# Reshaping an antibody interface against a bacterial metal-binding protein

The target is a bacterial metal-binding protein with this sequence: MDFRRSLEMSLSREEFLRLLGAAVGPFVVAGDTVRRSGGDRNWSIRLVPLADRRMGAVVVPRHRVEILLEGCSEGEAAAFMERFHRGFLRGGG

The binder is an antibody Fv that starts as: VH: EVQLVESGGGLVQPGGSLRLSCAASGFTSSNIFYHWVRQAPGKGLEWVASITTNGIMKSYADSVKGRFTISADTSKNTAYLQMNSLRAEDTAVYYCAREVRLSRDNSPDYWGQGTLVTVSS VL: DIQMTQSPSSLSASVGDRVTITCRASQSSSSRVAWYQQKPGKAPKLLIYSTDKLQSGVPSRFSGSRSGTDFTLTISSLQPEDFATYYCQQTGGPFFFPPTFGQGTKVEIK

Folding the sequences together gives this model.
């Protein structure tokens, strides 16, 4: 089955990629798209930049993050999304 | 004791704006998500938006996308809902709700009392 | 989007009755359901999460179950404090979105 999720994420592309690798493992970058490395292509993520948000002296980069999981079970999709969420949470419990 | 307190509701004309706040206190474990859920008079519950407590991940219902903005201030344990371009169909009690464990699967276990938003000419 | 169709829209029952409320998902894809109780003028209260898991502090007379796309809330012996409106919510974990609600079931005193 194919699973799709669209999120807005308030972080830079560089920080997104750094955290993504730790969360869900190695990937390759092709333009605006990030795909699983290692032969199995059961997930991909497209990053679409959005207008930055300025908070006083702080610039807040923003992206629309479009996640696609192809040809996977519900259990595999749930496990991926759980790892994804945990990788981008600070001080989770 | 765990509390969520919504504020900022009121009467506004169509096309107007309001900002709702949800102040959280008394949580002893990591909090994962804030949710906004609304209920029109005499109607059922409708999910509106969600945000992680660190402010990084946000999601919106299609009915509010582009008009509403959810945000969080981790230092104040507060979530916000900025509502712009308000329409009559946005009239509802707006509940803030909170999910403290990822295993709740977007089913919040703590709810505030709600704040009424009325959009009327 | 997954639509959740709740039935019945209302029911009348007596204290001690077994009450069953059904919520049907519009798709057979795997989903999980939460159940809420709401009394007039109050916020919803979580009863059941992940289809069949009882929330802390909720009496054991409440239970949830699934058969295919049908999800059921059961109250084994209705108590006076159980007269309320009940909502299901499709949660489906992190990959199901949006987390839509059923239209509600009002449980009234007969």
């Amino acid at each position: 089955m194919d699973f799709r999720r669209s999120l807005e994420m308030s972080l830079s592309r560089e920080e997104f990629l750094r955290l993504l690798g730790a969360a869900v493992g190695p990937f390759v970058v092709a333009g605006d798209t990030v795909r699983r490395s290692g032969g199995d292509r059961n997930w991909s993520i497209r990053l679409v930049p959005l207008a930055d948000r300025r908070m006083g002296a702080v610039v807040v980069p923003r992206h629309r993050v479009e996640i696609l999981l192809e040809g996977c079970s519900e259990g595999e999709a749930a496990a991926f999304m759980e790892r994804f969420h945990r990788g981008f949470l600070r001080g989770g419990g | 004791e765990v509390q969520l307190v919504e504020s900022g509701g009121g009467l506004v004309q169509p096309g107007g704006s309001l900002r709702l706040s949800c102040a959280a206190s008394g949580f002893t474990s990591s909090n994962i998500f804030y949710h906004w859920v609304r209920q029109a008079p005499g109607k059922g519950l409708e999910w509106v938006a969600s945000i992680t407590t660190n402010g990084i991940m946000k999601s919106y219902a299609d009915s509010v996308k582009g008009r509403f903005t959810i945000s969080a201030d981790t230092s104040k344990n507060t979530a916000y809902l900025q509502m712009n371009s308000l329409r009559a169909e946005d009239t509802a009690v707006y509940y803030c709700a909170r999910e403290v464990r990822l295993s709740r699967d977007n089913s919040p276990d703590y709810w505030g009392q709600g704040t009424l938003v009325t959009v009327s000419s | 989007d997954i639509q959740m169709t709740q039935s019945p829209s209302s029911l009348s029952a007596s204290v001690g009755d077994r009450v069953t409320i059904t919520c049907r998902a519009s798709q057979s894809s795997s989903s999980r359901v939460a159940w809420y109780q709401q009394k007039p003028g109050k916020a919803p209260k979580l009863l059941i999460y992940s289809t069949d898991k009882l929330q802390s502090g909720v009496p054991s007379r409440f239970s949830g179950s699934r058969s295919g796309t049908d999800f059921t809330l059961t109250i084994s012996s209705l108590q006076p404090e159980d007269f309320a409106t009940y909502y299901c919510q499709q949660t489906g974990g992190p990959f199901f979105f949006p987390p839509t609600f059923g239209q509600g079931t009002k449980v009234e005193i007969k």

Binder residues carry the prefix H: for the heavy chain or L: for the light chain, and target residues have no prefix. Numbering is sequential along each chain and follows no antibody scheme.

The site includes a strand bearing Arg5, Leu7, Glu8 and Met9, which runs into a loop at Ser10 and Leu11. Beside it, a helical surface from Glu74 to Arg90 mixes charged side chains with hydrophobic ones such as Phe84, Phe88 and Leu89. CDR-H2 spans both parts, while CDR-H1, CDR-H3, CDR-L1 and CDR-L3 mainly meet the helical surface.

Each step makes one swap in the parent sequence, meaning the best design so far. All structures and outcomes here are computed predictions of the interface, and none was measured in a lab.

## 1. H:Asn54Glu

H:Asn54 in CDR-H2 forms a hydrogen bond with the backbone of Phe88. What happens when it becomes glutamate?

Predicted affinity is much lower, and the swap is dropped. The variant cannot be placed reliably on the target, so its contacts are unknown. Asparagine's amide can donate a hydrogen bond to a backbone carbonyl, and the longer, negatively charged glutamate probably forfeits that link.

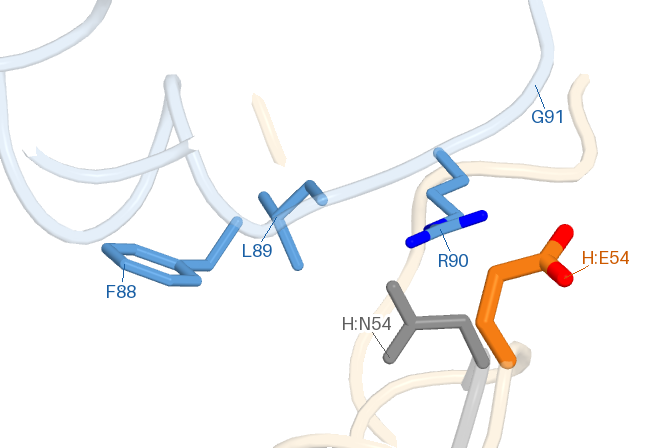
H:Asn54Glu near Phe88, Leu89, Arg90 and Gly91, with the old side chain gray, the new one orange and target residues blue. Here and below, any dashes link polar atoms that lie close in one sampled model; the text counts only contacts that most of the models share.

## 2. H:Ile56Pro

H:Ile56 rests against Met9 and Leu11, and its backbone hydrogen-bonds to that of Ser10. How does proline fare here?

The swap is predicted to impair binding, so isoleucine stays. No dependable structure emerges, but proline lacks a backbone NH and restricts the chain's shape, which may disturb the pairing with Ser10.

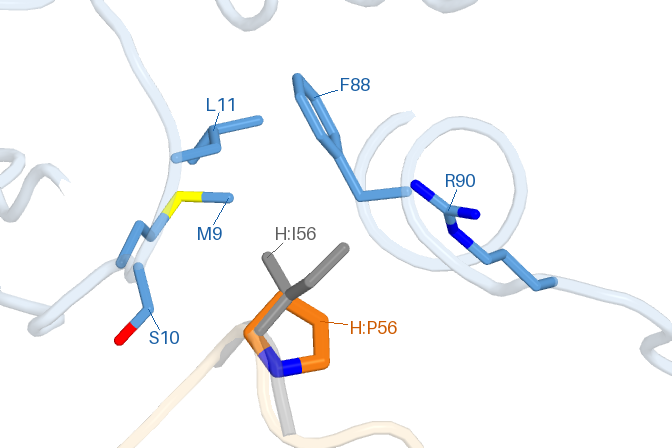
H:Ile56Pro laid onto the parent's pose, near Met9, Ser10 and Leu11.

## 3. H:Ser59Gly

Further along CDR-H2, H:Ser59 makes a hydrogen bond to Arg5. What follows from a swap to glycine?

Predicted affinity decreases sharply, and serine is retained. The binding geometry becomes uncertain. Glycine removes the hydroxyl and loosens the backbone, and either change could weaken the hold on the target's strand.

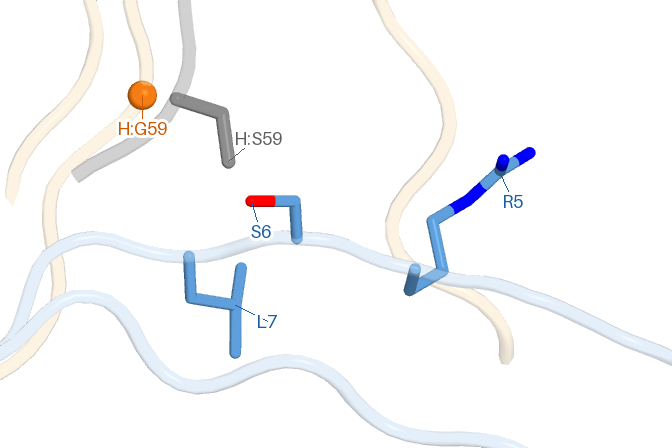
H:Ser59Gly beside Arg5, Ser6 and Leu7.

## 4. H:Thr52Asp

H:Thr52, also in CDR-H2, leans on Leu89. What does aspartate do in its place?

Predicted affinity is lower, so the parent sequence stands. Aspartate still touches Leu89, and new contacts appear, including a hydrogen bond from H:Lys58 to Ser10. However, H:Asn54 loses its bond to Phe88, H:Ile32 leaves Leu89 and H:Leu102 leaves His85. A longer, strongly polar group beside the leucine may unsettle the surrounding fit.

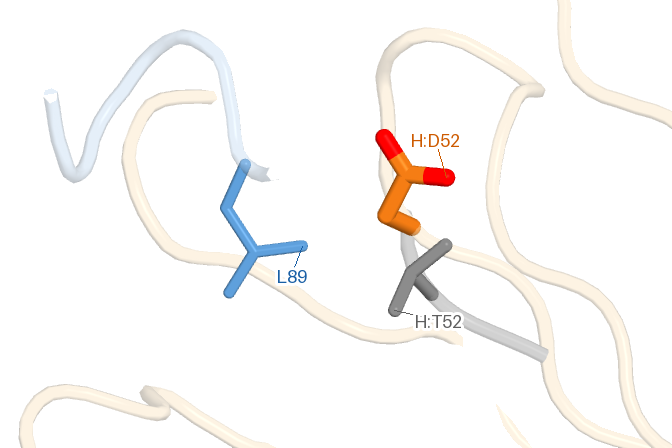
H:Thr52Asp next to Leu89.

## 5. L:Gly92Tyr

L:Gly92 in CDR-L3 has no consistent contact with the target. Does a large tyrosine make a difference?

Predicted affinity is about the same, and the swap is not kept. Tyrosine finds no lasting partner either, although H:Ile56 picks up a contact with the target's Gly92. The position seems to have room for a ring but little use for one.

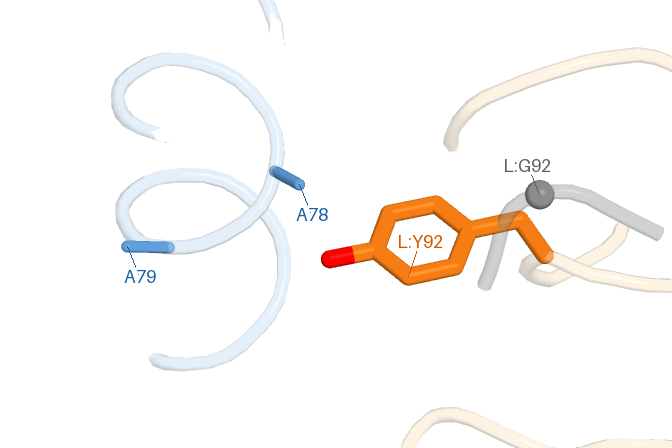
L:Gly92Tyr near Ala78 and Ala79, with the old binder laid onto the new pose.

## 6. H:Asn54Ser

Serine is polar and uncharged like asparagine, but shorter. What is its effect at H:Asn54, which bonds to the Phe88 backbone?

It is predicted to impair binding severely, and asparagine remains. There is no trustworthy pose to inspect. Taken with the glutamate result, this suggests that the site needs both the reach and the hydrogen-bond donor of the amide.

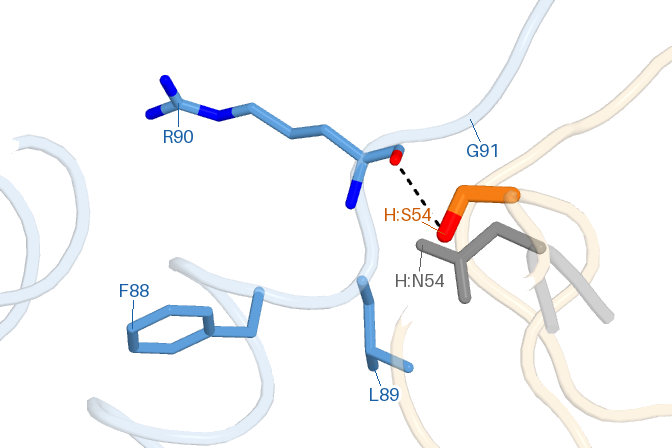
H:Asn54Ser with the target segment from Phe88 to Gly91.

## 7. H:Met57Ala

H:Met57 sits between strand and helix, touching Leu7, Met9, Phe84, His85 and Phe88. How does the design respond to alanine?

Predicted affinity is far lower, so methionine is kept. The variant's placement is unresolved. A methyl group probably cannot fill the largely hydrophobic space that the long, flexible methionine occupies.

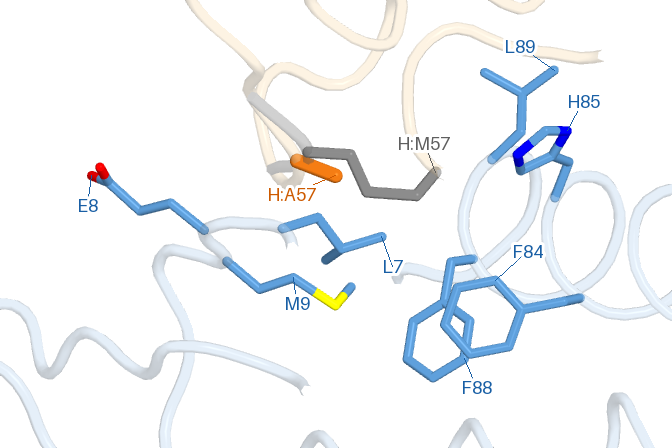
H:Met57Ala among Leu7, Met9, Phe84, His85 and Phe88.

## 8. H:Gly55Arg

H:Gly55 in CDR-H2 only grazes Ser10. What comes of putting arginine there?

Predicted affinity decreases, and glycine stays. No reliable contacts can be read from the variant. Glycine allows tight turns that other residues adopt poorly, so arginine may distort the loop or simply crowd it.

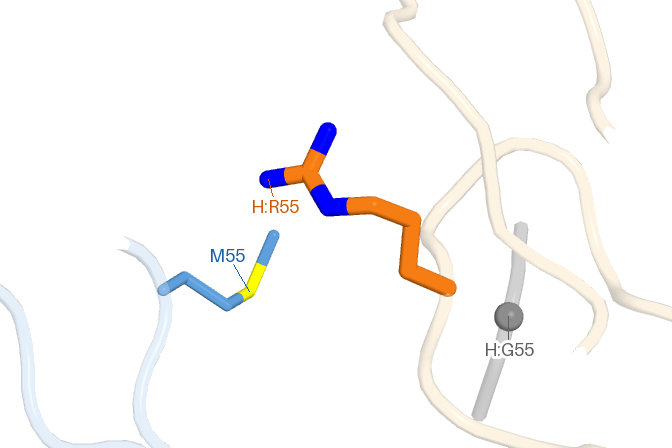
H:Gly55Arg with the target's Met55.

## 9. H:Ile32Asp

In CDR-H1, H:Ile32 lies against Leu89. What if this hydrophobic residue becomes aspartate?

Predicted affinity is essentially unchanged, and the parent sequence is retained. Aspartate just brushes Leu89, and H:Leu102 loses its contact with His85. The isoleucine's packing therefore appears to contribute little.

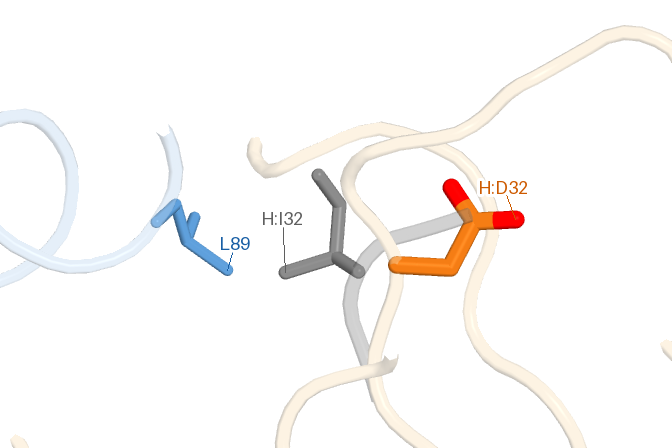
H:Ile32Asp beside Leu89.

## 10. L:Ser31Tyr

L:Ser31 in CDR-L1 makes no persistent contact, though its neighbour L:Ser30 bonds to Glu74. What does tyrosine bring?

Predicted affinity stays level, so serine remains. Tyrosine does not engage the target either, probably because it lies too far from the surface.

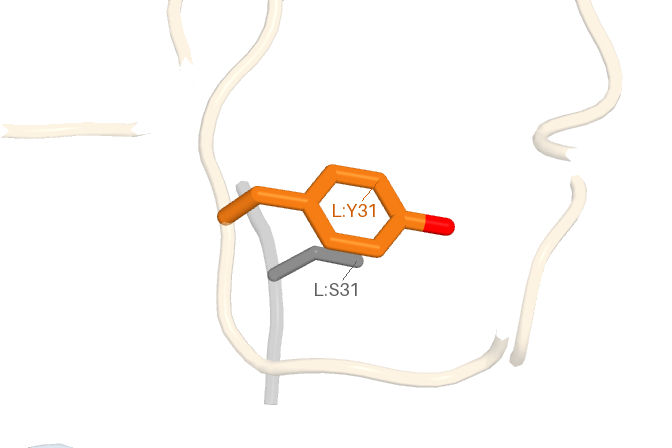
L:Ser31Tyr, with no target residue close enough to draw.

## 11. H:Thr52Asn

Asparagine has roughly aspartate's shape without the charge. How does it do in place of H:Thr52, against Leu89?

The swap is predicted to impair binding and is set aside. Its pose is too uncertain to interpret. Since aspartate and asparagine both fall short, charge alone is an unlikely cause, and their shared size and branched polar end may fit poorly here.

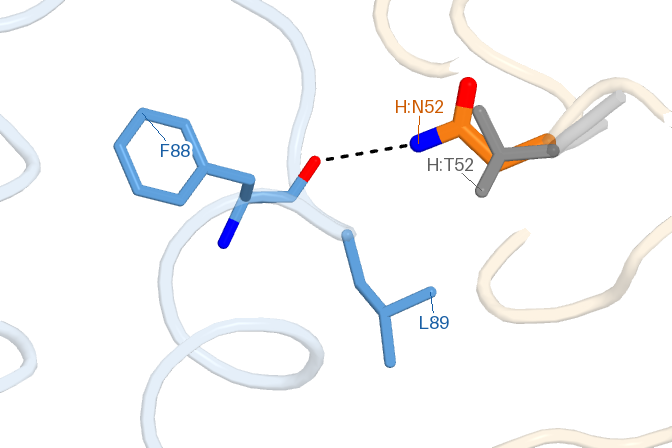
H:Thr52Asn near Phe88 and Leu89.

## 12. H:Lys58Leu

H:Lys58 lies against Glu8 and pairs with it backbone to backbone, while its positive charge sits near Arg53. What does a swap to leucine do?

Predicted affinity increases, and this variant becomes the parent sequence. Leucine keeps the backbone bond and packing with Glu8 and adds contact with Met9, while H:Leu102 loses touch with His85. The gain plausibly comes from relieving repulsion with Arg53 and laying a hydrophobic side chain along the strand.

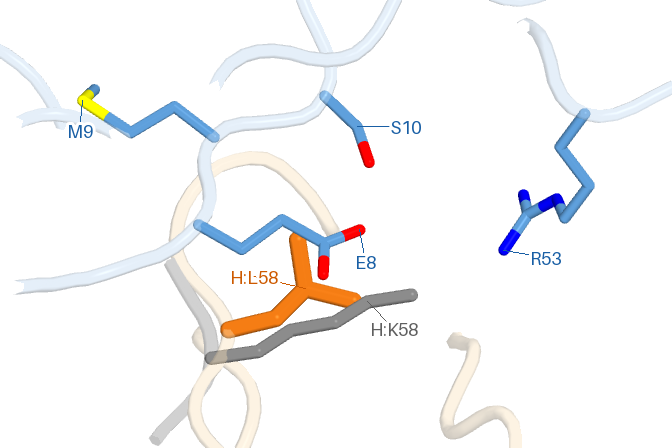
H:Lys58Leu with Glu8, Met9, Ser10 and Arg53.

## 13. L:Gly93Leu

L:Gly93 in CDR-L3 has no regular partner on the target. How does leucine behave there?

Predicted affinity holds about steady, so the swap is not adopted. Leucine reaches Ala78, Met81, Glu82 and His85, but L:Pro94 lets go of Met81 and L:Phe96 takes over Phe3 from L:Phe95. The loop appears to rearrange, which may offset the benefit of the added packing.

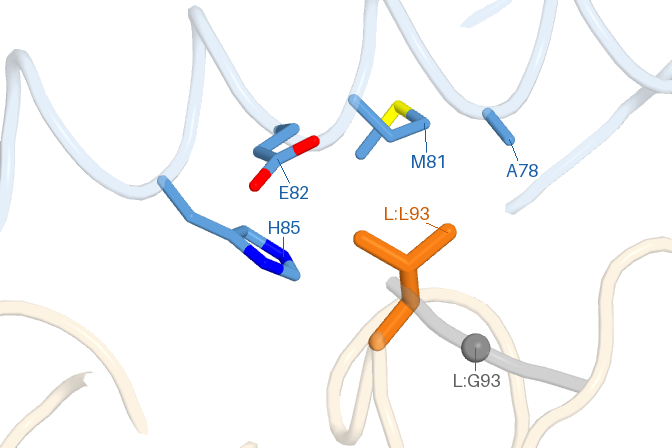
L:Gly93Leu beside Ala78, Met81, Glu82 and His85.

## 14. L:Phe95Ile

In the current parent sequence, L:Phe95 in CDR-L3 rests on Phe3. What changes with isoleucine?

There is no clear change in predicted affinity, and phenylalanine stays. Isoleucine touches Phe3 and also Met81, suggesting that either hydrophobic side chain can serve in this arrangement.

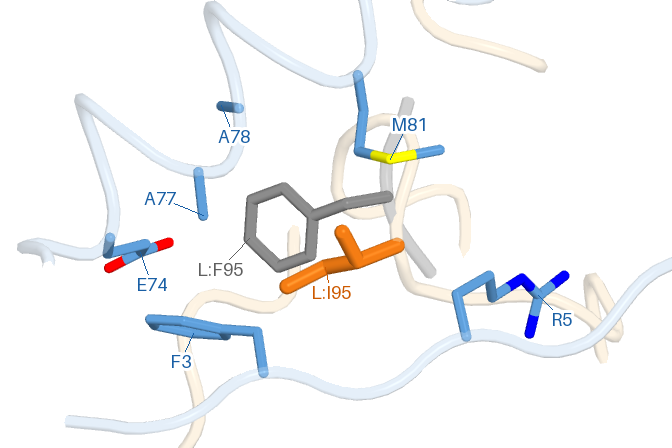
L:Phe95Ile near Phe3, Arg5, Ala77, Ala78 and Met81.

## 15. H:Met57Arg

H:Met57 now contacts Leu7, Met9, Phe84, His85, Phe88 and Leu89. What happens with arginine, another long side chain?

Predicted affinity decreases greatly, and the swap is discarded. The complex has no well-defined pose. Burying a charge among these mostly nonpolar residues is probably costly. Together with alanine, this points to a need for both bulk and hydrophobic character.

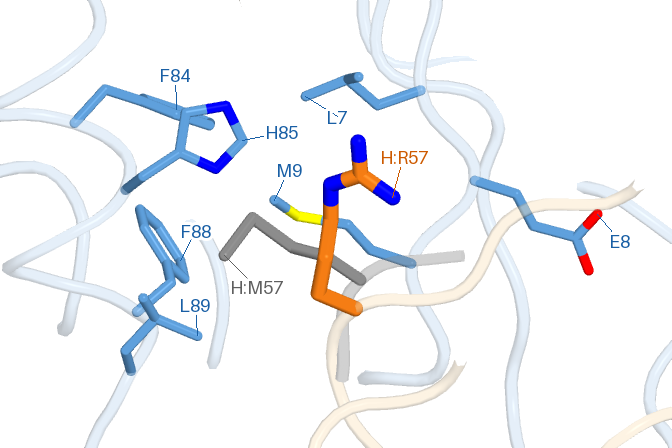
H:Met57Arg among Leu7, Met9, Phe84, His85, Phe88 and Leu89.

## 16. H:Thr52Ser

H:Thr52 still leans on Leu89. What is the effect of serine, which keeps the hydroxyl and drops the methyl group?

This swap is predicted to improve binding and joins H:Lys58Leu in the parent sequence. Serine only skims Leu89, but H:Phe33 now meets that residue, H:Ile56 meets Met9, and H:Arg101 in CDR-H3 hydrogen-bonds to His85. H:Met57 gives up contact with Met9 and Phe88. A smaller residue may let the neighbouring loops settle against the helix, which would also fit the results for the longer aspartate and asparagine.

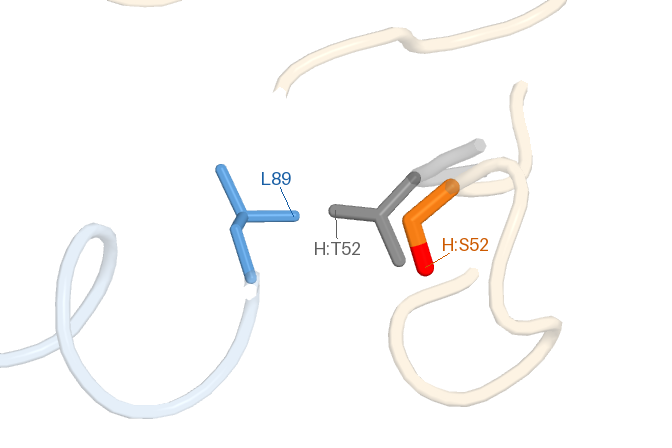
H:Thr52Ser next to Leu89.

## 17. L:Gly93Leu

With H:Ser52 in place, L:Gly93 still lacks a stable contact. How does leucine fare in this background?

Predicted affinity is higher, and the swap is carried forward. This time leucine has no consistent contact of its own. Elsewhere, H:Asn31 gains contact with Leu89 and H:Leu102 with Glu82, while H:Ile56 leaves Met9 and L:Phe96 leaves His85. These shifts do not clearly explain the gain. Comparison with step 13 suggests an indirect effect that depends on H:Ser52.

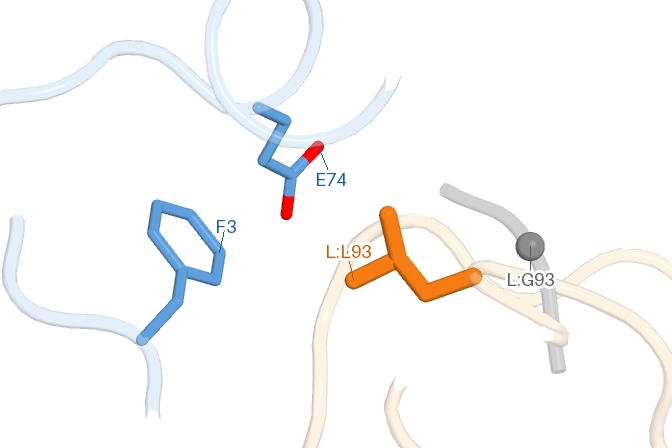
L:Gly93Leu with Phe3 and Glu74, the old binder laid onto the new pose.

## 18. L:Phe95Ile

L:Phe95 now makes a backbone hydrogen bond to Arg5. What does isoleucine do in this setting?

Predicted affinity is lower, so phenylalanine is retained. Isoleucine lacks the Arg5 bond and only brushes His85. L:Phe96 gains contact with Phe84, but H:Met57 loses it, H:Ile56 leaves the target's Gly92, and the bond from H:Arg101 to His85 disappears. Isoleucine branches close to the backbone, which may suit this loop arrangement less than the one in step 14.

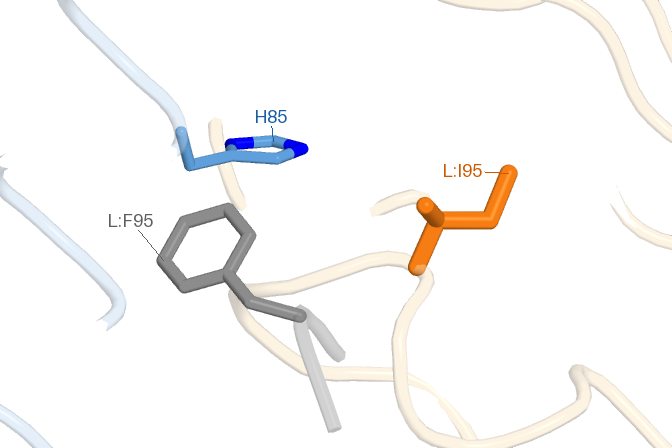
L:Phe95Ile near His85, with the old binder laid onto the new pose.

## Which design comes out best?

The best design combines H:Thr52Ser, H:Lys58Leu and L:Gly93Leu. Its predicted affinity is much higher than that of the starting design, and its interface is modelled with confidence.

Its sequence is: VH: EVQLVESGGGLVQPGGSLRLSCAASGFTSSNIFYHWVRQAPGKGLEWVASISTNGIMLSYADSVKGRFTISADTSKNTAYLQMNSLRAEDTAVYYCAREVRLSRDNSPDYWGQGTLVTVSS VL: DIQMTQSPSSLSASVGDRVTITCRASQSSSSRVAWYQQKPGKAPKLLIYSTDKLQSGVPSRFSGSRSGTDFTLTISSLQPEDFATYYCQQTGLPFFFPPTFGQGTKVEIK

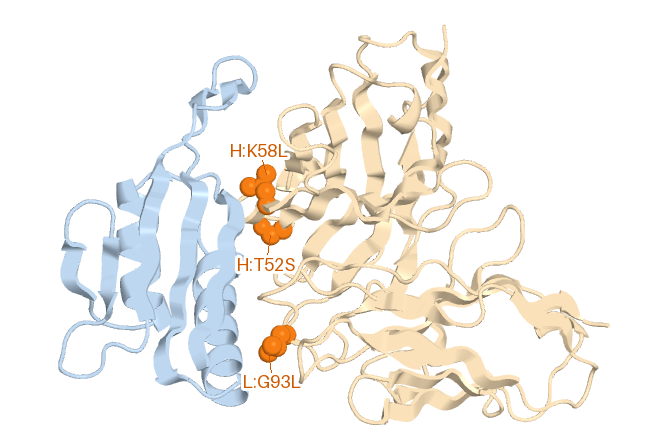
The whole final complex, with the target pale blue, the binder pale orange and side chains that differ from the start as orange spheres.

## What does this target want from a binder?

The predictions favor an interface built around CDR-H2. H:Ile56 and H:Leu58 pair with the backbones of Ser10 and Glu8, and leucine is preferred to lysine near Arg53. H:Met57 supplies a long hydrophobic side chain between strand and helix, while H:Asn54 offers an amide to the backbone at Phe88, Leu89 and Gly91. Small residues are favored around them: serine at H:52 and H:59, and glycine at H:55.

On the helical surface, the modelled support comes from H:Phe33 and H:Leu102 packing against His85 and Leu89, and from hydrogen bonds linking H:Arg101 to His85 and L:Ser30 to Glu74, though no swap tests these residues. Once H:Ser52 is present, the predictions favor leucine at L:93, and with both in place, phenylalanine over isoleucine at L:95.

They argue against shrinking or charging H:Met57, exchanging H:Asn54 for serine or glutamate, and placing aspartate or asparagine at H:52. Arginine at H:55, proline at H:56 and glycine at H:59 are also best avoided, while tyrosine at L:31 or L:92 brings no predicted benefit.